Designing a minibinder against a GNAT family acetyltransferase

The target was a GNAT family acetyltransferase from Rhodobacterales.

Target sequence: MTDVATPRRAGPEDVPGIAAVLNGWIDKTDWMPRIYSADEIEGFIGAALPHRIIWVVGDPIEGYLSFDPKTAKIGALYCSRTGAGCGKALMEAAKAGRDFLWLHTNPPNSRAQAFYRREGFVPVGSEIPPEPPETVPELRMEWRR

Starting binder sequence: METEKQRRLRRFMQLPRSERKEKVSRFLRQLFGDDPEFIELVAEEYLKRMERRYRRYLEAEKQ

In silico complex, binder last:
């Protein structure tokens, strides 16, 4: 039997593991400069945790999804392995008990858009032009049960 | 003796606060996506934590 681990809500003890996923992604992503040390990245995750629901999957943690329950916004989704069902498992956790979710994606990120479309998200409205210092447009996508 | 972590903190804290906030906020937008209210909250929390850590470091350095 091959199973994706069941997602769970993260607590403060999970901050190092969440940070490891993000630091791994930064190190593997050629266009993402290593500006902050691994420890500083962990600090950002620690600062974010009180203001978001974070779902994690795996032991050790292999992926996470950051979610704002007040606005139904998905703010982040990272998995250390692609094609392993990690993103889908995390998305199912975010969908549980909800009829609506939304996010912003970047139009050039075709892999992320393909994933969101498979998950039932549809684009809404026109691209949002960047406001300085931003340089990349955003696109709102919504999921409705 | 100053550790590498303490040296990085000292360098960061030598920047004006507005520059520190801008640098952190720009990075958080790359990391968490453009969410102005969330980025503001996280950036402020992070800056305050670093300010407290640096103050304690300076006090310990004196005695």
């Amino acid at each position: 039997m091959t199973d994706v681990a069941t997602p769970r809500r993260a607590g403060p003890e999970d901050v190092p593991g969440i940070a490891a996923v993000l630091n791994g992604w930064i190190d593997k992503t050629d266009w993402m400069p290593r500006i902050y040390s691994a420890d500083e990245i962990e600090g950002f995750i620690g600062a974010a945790l009180p203001h978001r629901i974070i779902w994690v999957v795996g032991d050790p943690i292999e992926g996470y999804l950051s979610f704002d329950p007040k606005t139904a916004k998905i703010g982040a989704l990272y998995c250390s392995r692609t094609g392993a069902g990690c993103g889908k498992a995390l998305m199912e956790a975010a969908k549980a008990g909800r009829d609506f979710l939304w996010l912003h994606t970047n139009p050039p990120n075709s892999r992320a858009q393909a994933f969101y479309r498979r998950e039932g998200f549809v684009p809404v409205g026109s691209e949002i032009p960047p406001e300085p210092p931003e340089t990349v447009p955003e696109l709102r996508m919504e999921w409705r049960r | 003796m100053e550790t590498e972590k303490q040296r990085r903190l000292r360098r960061f804290m030598q920047l004006p606060r507005s520059e520190r906030k801008e640098k952190v906020s720009r990075f958080l937008r790359q990391l968490f996506g453009d969410d102005p209210e969330f980025i503001e909250l996280v950036a402020e929390e992070y800056l305050k934590r670093m300010e407290r850590r640096y103050r304690r470091y300076l006090e310990a350095e004196k005695q």

Nothing here was measured in the laboratory; all structures and binding effects were predicted by computation.

1. The first candidate changed binder Gly33 to Arg in a loop and Arg49 to Tyr in helix 3. The starting design had no reliable position on the target, so neither old residue had assignable contacts. The pair ranked lower than the start. It could not be placed with confidence either, leaving no structural explanation.

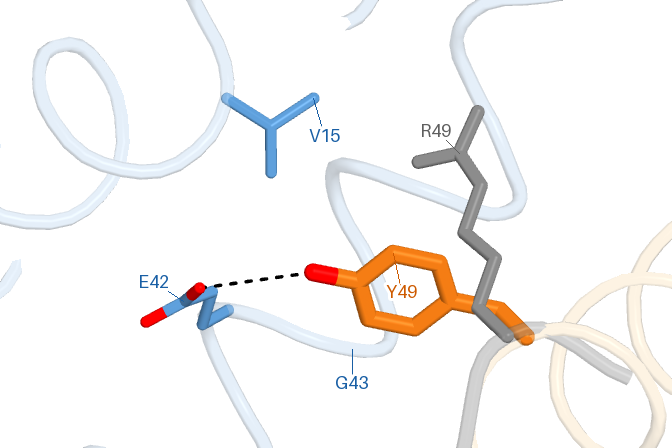
Binder Arg49 to Tyr near target Val15, Glu42 and Gly43, with the old binder overlaid on the new pose (old side chain gray, new orange, target residues blue). Each close-up shows one of several predicted models, with close polar atoms joined by dashes; the text goes by what most predictions agree on, which may be fewer bonds.

2. Again from the start, binder Phe38 to Ile was combined with Tyr46 to His, both in helix 3 and without known partners. This candidate came out behind in the prediction, and its binding mode remained too uncertain to say why.

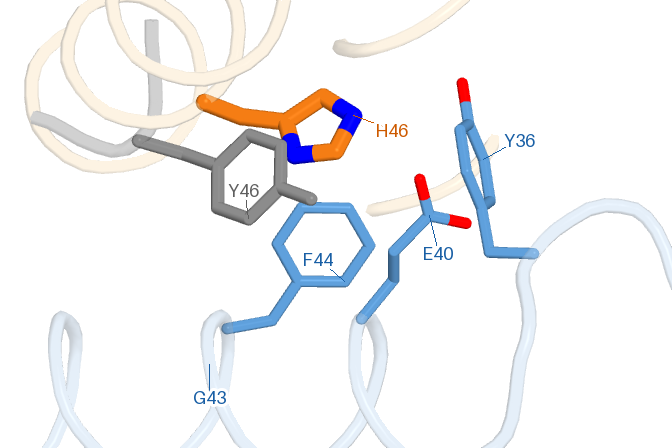
Binder Tyr46 to His beside target Tyr36, Glu40, Gly43 and Phe44.

3. Three binder phenylalanines, their contacts likewise unresolved, were replaced: Phe27 to Gly and Phe32 to Glu in helix 2, and Phe38 to Gln in helix 3. The candidate outperformed the start in silico and became the incumbent. A defined pose emerged, with the Gly27 backbone hydrogen bonded to target Tyr36. Target Arg52 formed a salt bridge with Glu32, and both packed against and hydrogen bonded to Gln38. Shedding bulk and adding a complementary charge may have seated helix 2, though the substitutions were not separated here.

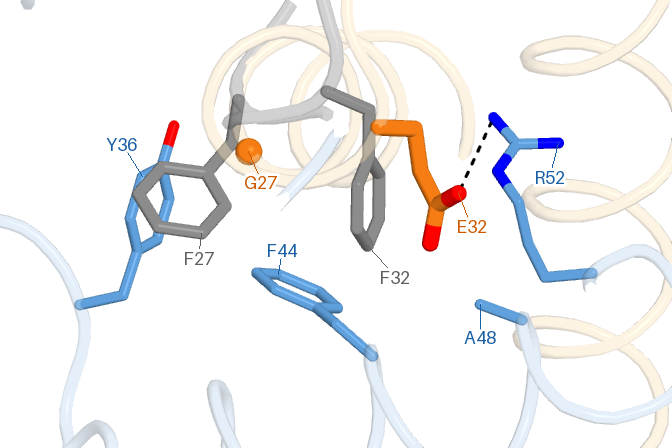
Binder Phe27 to Gly and Phe32 to Glu near target Tyr36, Phe44, Ala48 and Arg52, with the old binder overlaid on the new pose.

4. Binder Arg26 to Gln altered a helix 2 residue that rested on target Pro133. Predicted binding was essentially unchanged, and Arg26 was kept. Glutamine made the same contact, suggesting that the charge mattered little at this stage, although binder Leu31 lost touch with target Ile41.

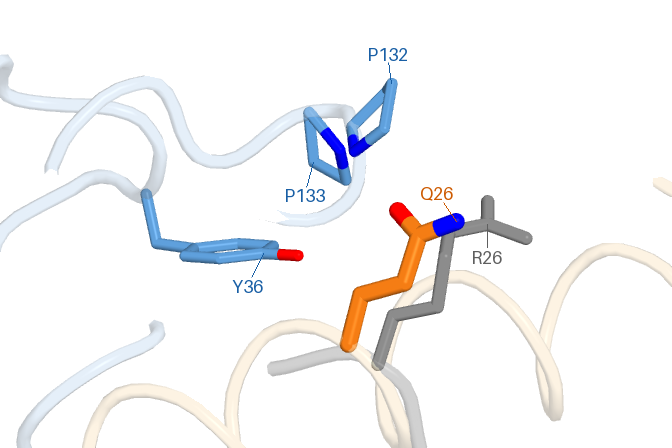
Binder Arg26 to Gln beside target Tyr36, Pro132 and Pro133.

5. Binder Tyr46 to Trp enlarged the helix 3 ring lying across target Gly43, Phe44 and Ala47. It ranked far lower than the incumbent. No dependable pose remained, perhaps because the larger indole could not fit so close against the target helix.

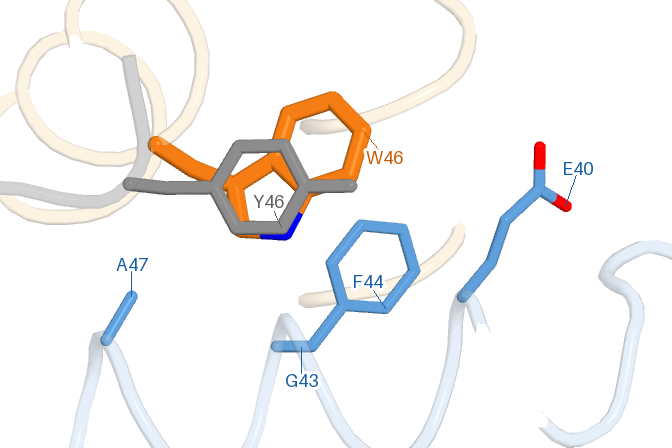
Binder Tyr46 to Trp with target Glu40, Gly43, Phe44 and Ala47.

6. Next door, binder Glu45 to Phe replaced a side chain that leaned on target Ala47. The substitution was expected to reduce affinity. Phenylalanine still touched that alanine but found no new partner, while binder Arg49 lost its hydrogen bond to the backbone of target Gly46, a possible source of the cost.

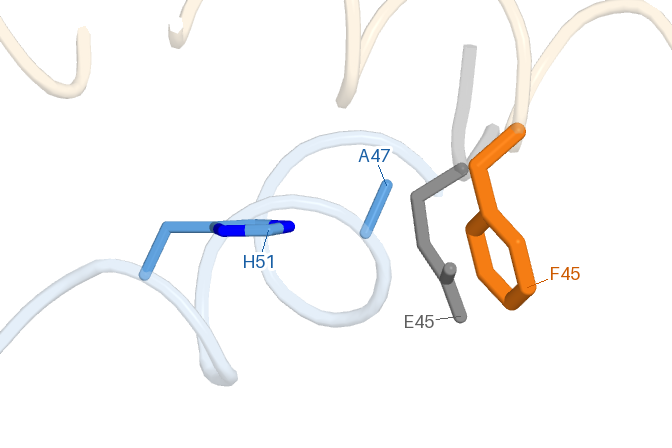
Binder Glu45 to Phe near target Ala47 and His51.

7. Binder Leu28 to Asp in helix 2 was paired with Tyr46 to Met. Both old residues contacted target Phe44, and the tyrosine also covered target Gly43 and Ala47. Predicted binding was much weaker, and the binder no longer docked convincingly. Putting a carboxylate against a phenyl ring and losing the tyrosine's flat face were both plausible causes.

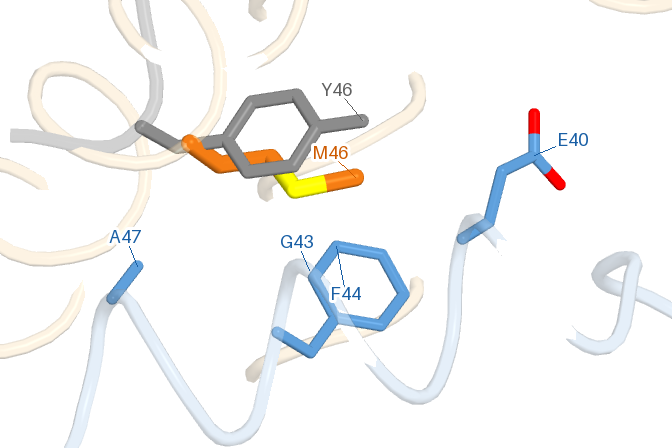
Binder Tyr46 to Met with target Glu40, Gly43, Phe44 and Ala47.

8. This candidate carried binder Leu31 to Ile in helix 2 and Gln38 to Phe in helix 3. The leucine had touched target Ile41 and Phe44, and the glutamine had engaged target Arg52. The pair came out ahead in the prediction and was carried forward. Ile31 nestled among target Leu22, Phe44 and Ile45, while Phe38 lay against target Ala48, His51 and Arg52. Binder Arg26 and Arg29 gained salt bridges to target Glu134, and Arg26 also hydrogen bonded to the target Pro133 backbone, although binder Val42, Glu45 and Arg49 gave up contacts. Better nonpolar packing probably helped, but neither substitution could be credited alone.

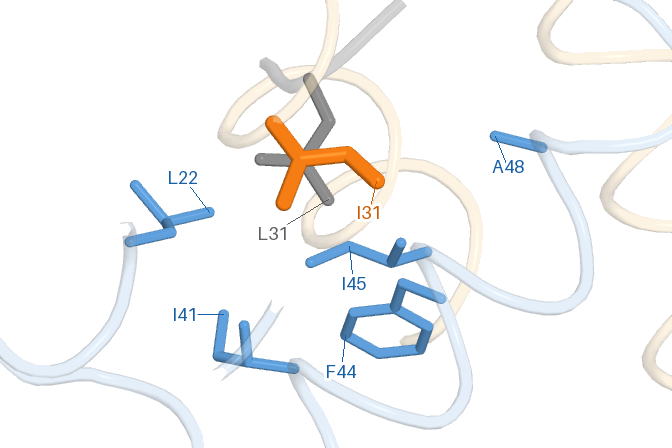
Binder Leu31 to Ile among target Leu22, Ile41, Phe44, Ile45 and Ala48.

9. Binder Lys23 to Arg changed a helix 2 residue that formed a salt bridge with target Glu40 and met target Tyr36 through packing and a backbone hydrogen bond. It ranked higher and became the incumbent. Arginine preserved those interactions and added a hydrogen bond to the backbone of target Ile35. Its branched guanidinium could likely serve several partners at once, outweighing the lost hydrogen bond between binder Arg26 and target Pro133.

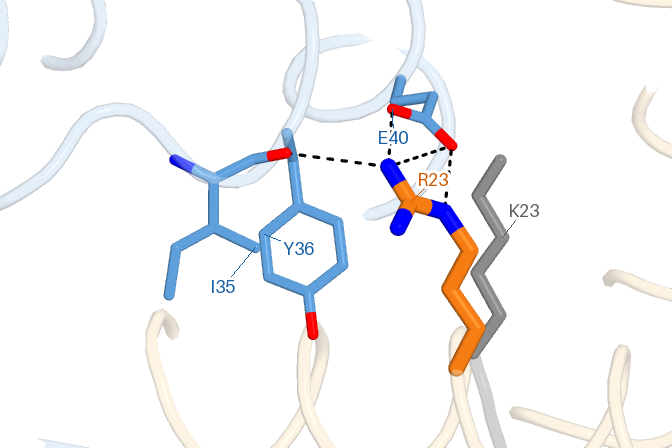
Binder Lys23 to Arg beside target Ile35, Tyr36 and Glu40.

10. Binder Glu32 to Phe, Asp34 to Asn and Glu45 to Asp came together. Glu32 had packed and paired with target Arg52 and hydrogen bonded to target Ser66; loop residue Asp34 grazed target Lys73; Glu45 now hydrogen bonded to target His51. The candidate underperformed in silico. Phe32 settled on target Ile45 and Ala48, Asn34 had no lasting partner, and Asp45 kept the histidine bond. Among other shifts, binder Ile31 exchanged target Ile45 for Ile41. The new packing apparently did not repay the polar contacts lost.

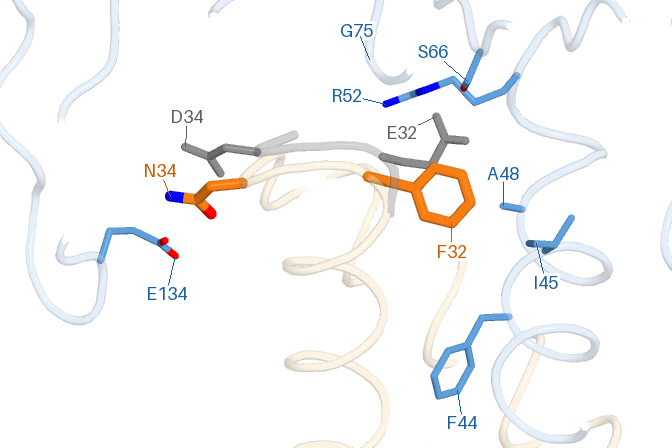
Binder Glu32 to Phe and Asp34 to Asn, with target residues including Ile45, Ala48, Arg52 and Ser66.

11. Binder Gly27 to Phe and Glu32 to Phe restored two starting residues, where the glycine backbone had bonded to target Tyr36 and the glutamate to target Arg52 and Ser66. The prediction put this candidate far behind. Phe27 contacted target Ile35, Tyr36, Ile41 and Phe44, and Phe32 target Ile45 and Ala48, but the polar bonds vanished. Binder Arg23 also loosened its hold on target Ile35 and Tyr36, and binder Arg8 lost its salt bridge to target Asp39. The rings may have wedged the surfaces apart.

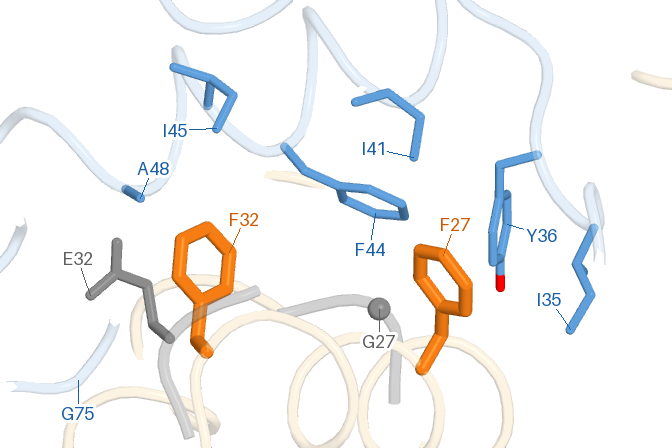
Binder Gly27 to Phe and Glu32 to Phe near target Ile35, Tyr36, Ile41, Phe44, Ile45 and Ala48.

12. The next binder substitutions were Arg23 to Asn, Asp35 to Asn and Glu45 to Asp. Arg23 had held target Ile35, Tyr36 and Glu40, and Glu45 target His51, while loop residue Asp35 paired with target Arg52 near the like charge of target Asp68. Together they were expected to reduce affinity sharply. Asn23 retained only the backbone bond to target Tyr36, Asn35 merely brushed target Asp68, and Asp45 had no stable contact. The lost salt bridges probably outweighed any relief of repulsion.

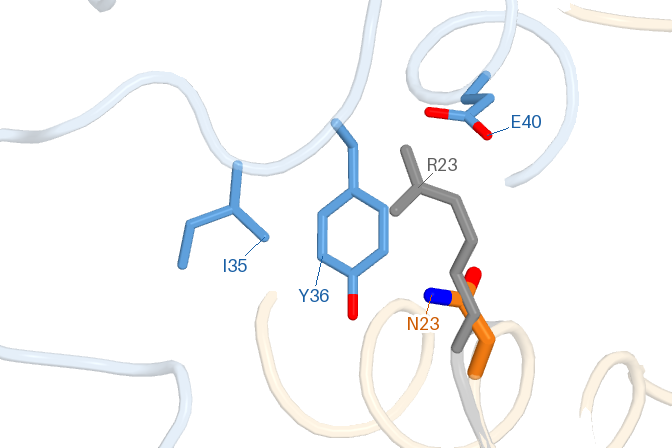
Binder Arg23 to Asn beside target Ile35, Tyr36 and Glu40.

13. Binder Gly27 to Phe was joined by Asp34 to Ser and Asp35 to Leu, at positions that respectively bonded to target Tyr36, skimmed target Lys73 and paired with target Arg52. The combination ranked far lower, with no trustworthy pose. Crowding at binder position 27 and removal of the loop's salt bridge could each have contributed.

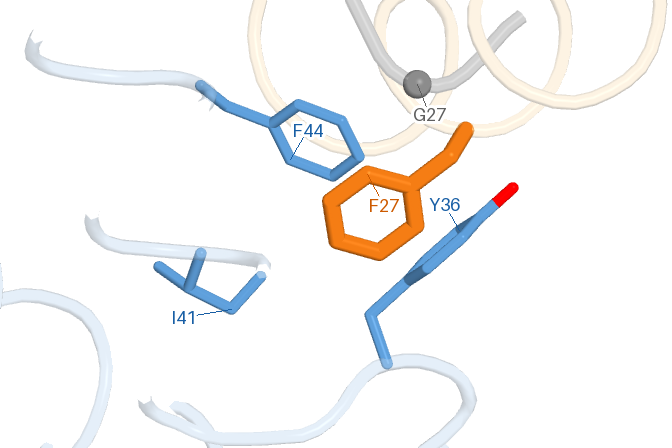
Binder Gly27 to Phe with target Tyr36, Ile41 and Phe44.

14. Binder Gly27 to Val, Glu45 to Gly and Tyr46 to Val altered the residues bonded to target Tyr36 and His51 and the ring covering target Gly43, Phe44 and Ala47. This candidate underperformed the incumbent by a wide margin in silico. Its placement was uncertain, so contacts could not apportion the loss; valine's modest helix propensity may have played a part.

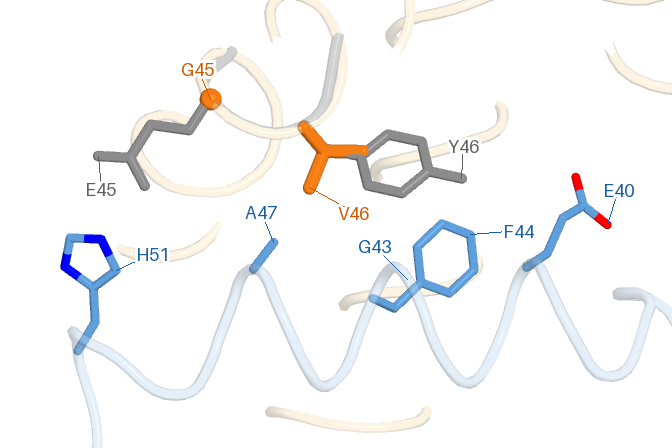
Binder Tyr46 to Val and Glu45 to Gly near target Gly43, Phe44, Ala47 and His51, with the candidate overlaid on the earlier design's pose.

15. Binder Gly27 to Phe was then made alone, at the site of the backbone bond to target Tyr36. Predicted binding was far weaker. The ring touched target Met32, Tyr36, Ile41 and Phe44, but that hydrogen bond disappeared, and binder Arg23 again lost its bond to target Ile35 and its packing on target Tyr36. Binder Arg8 switched from target Asp39 to Glu40, and new contacts by binder Ile31 and Val42 did not compensate. This substitution alone sufficed for a large loss, probably by denying helix 2 a close approach.

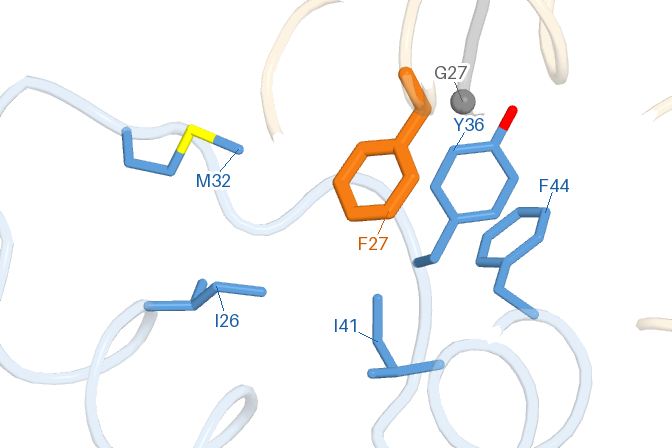
Binder Gly27 to Phe among target Ile26, Met32, Tyr36, Ile41 and Phe44.

16. Binder Gln30 to Val, Glu32 to Val and Asp35 to Ser replaced a helix 2 residue resting on target Tyr36 and the acids flanking target Arg52. The candidate came out far behind in the prediction. Val30 touched target Glu134, Val32 scarcely reached target Ala48, Arg52 and Gly75, and Ser35 found no regular partner. Helix 3 gained some contacts, but binder Ile31 left target Phe44 and Ile45. Losing both charge pairing and nonpolar packing was the likely reason.

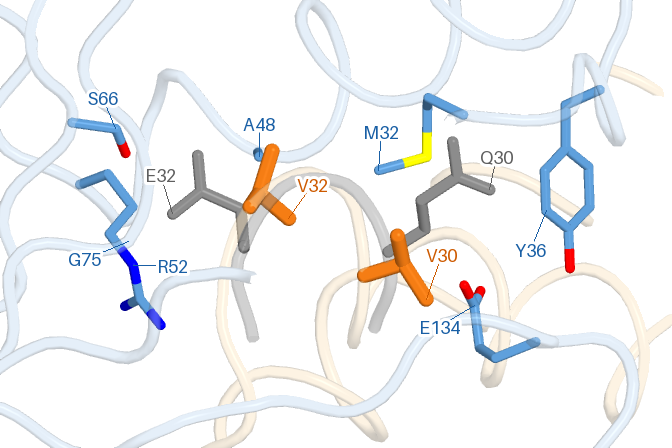
Binder Gln30 to Val and Glu32 to Val, with target residues including Tyr36, Ala48, Arg52, Gly75 and Glu134.

17. Binder Gly27 to Phe was combined with Asp35 to Glu, changing the partners of target Tyr36 and Arg52, respectively. A large drop in affinity was predicted, and no clear binding mode survived. Since Phe27 alone had been so costly, this said little about the longer acid.

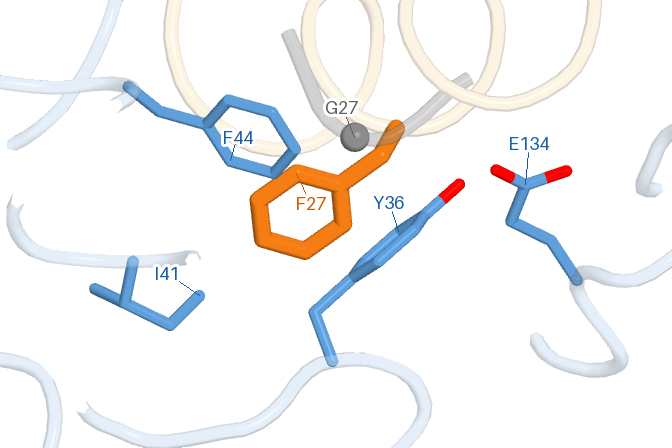
Binder Gly27 to Phe near target Tyr36, Ile41, Phe44 and Glu134.

18. In helix 1, binder Glu4 to Ala and Met13 to Ala trimmed residues with no persistent target contact. The candidate ranked about level with the incumbent and was not adopted. Neither alanine engaged the target, consistent with both positions lying outside the interface.

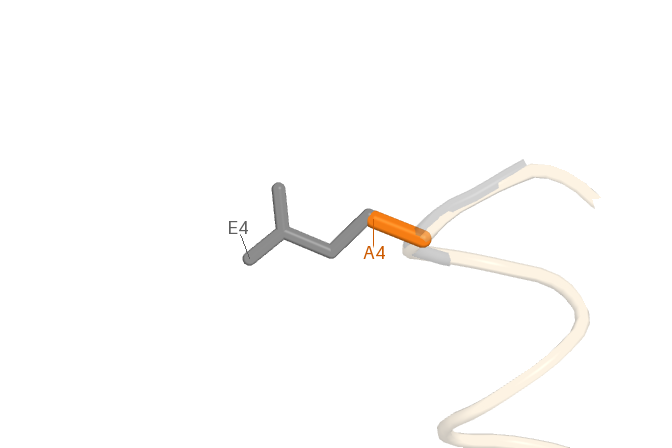
Binder Glu4 to Ala, with no target residue near enough to draw.

19. Binder Glu45 to Gln removed the charge from the residue hydrogen bonded to target His51. It ranked lower. Glutamine kept the bond and binder Glu32 gained packing on target Ala48, but binder Asp35 lost its salt bridge to target Arg52. That indirect change may have mattered, as the local contacts did not explain the result.

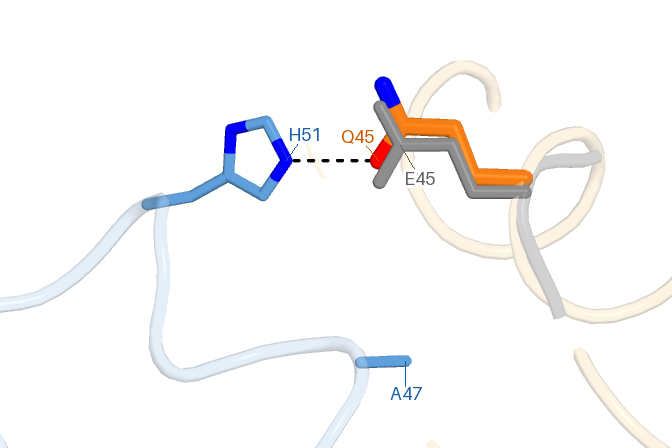
Binder Glu45 to Gln near target Ala47 and His51.

The best design overall was candidate 9, which ranked far higher than the start and had a confidently predicted interface. It carried Lys23 to Arg, Phe27 to Gly, Leu31 to Ile and Phe32 to Glu, with position 38 back at its original phenylalanine.

Final binder sequence: METEKQRRLRRFMQLPRSERKERVSRGLRQIEGDDPEFIELVAEEYLKRMERRYRRYLEAEKQ

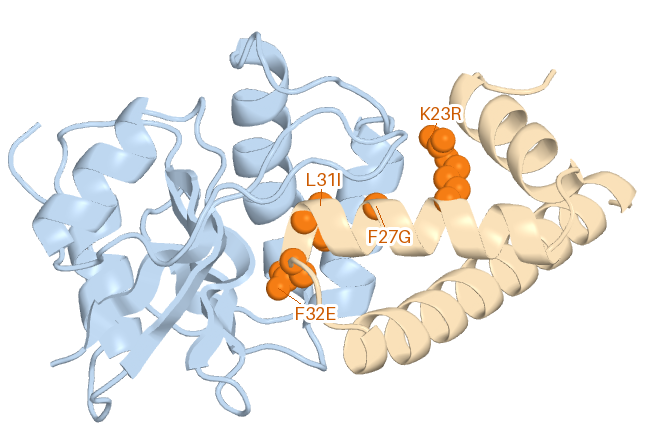
The whole final complex, with the target pale blue, the binder pale orange and side chains that differ from the start as orange spheres.

The predictions favored a binder that laid helices 2 and 3 against the target helix bearing Phe44. The nonpolar center used binder Val24, Leu28, Ile31 and Tyr46 around that ring, with binder Phe38, Leu41 and Val42 extending the packing to target His51. At one edge, they favored glycine at binder position 27 beside target Tyr36 and arginine at position 23 to reach target Glu40 and the Ile35 backbone, while binder Arg8 paired with target Asp39. At the other, they favored acids at binder positions 32 and 35 facing target Arg52, and glutamate at 45 beside target His51.

The clearest things to avoid were phenylalanine at binder position 27 and tryptophan at 46, each very costly alone in the predictions. Combinations that otherwise replaced binder Tyr46, put a charge at 28, shortened Arg23 or removed the acids around target Arg52 also ranked lower. Added nonpolar contact was not enough when it displaced the salt bridges and backbone hydrogen bonds framing the site.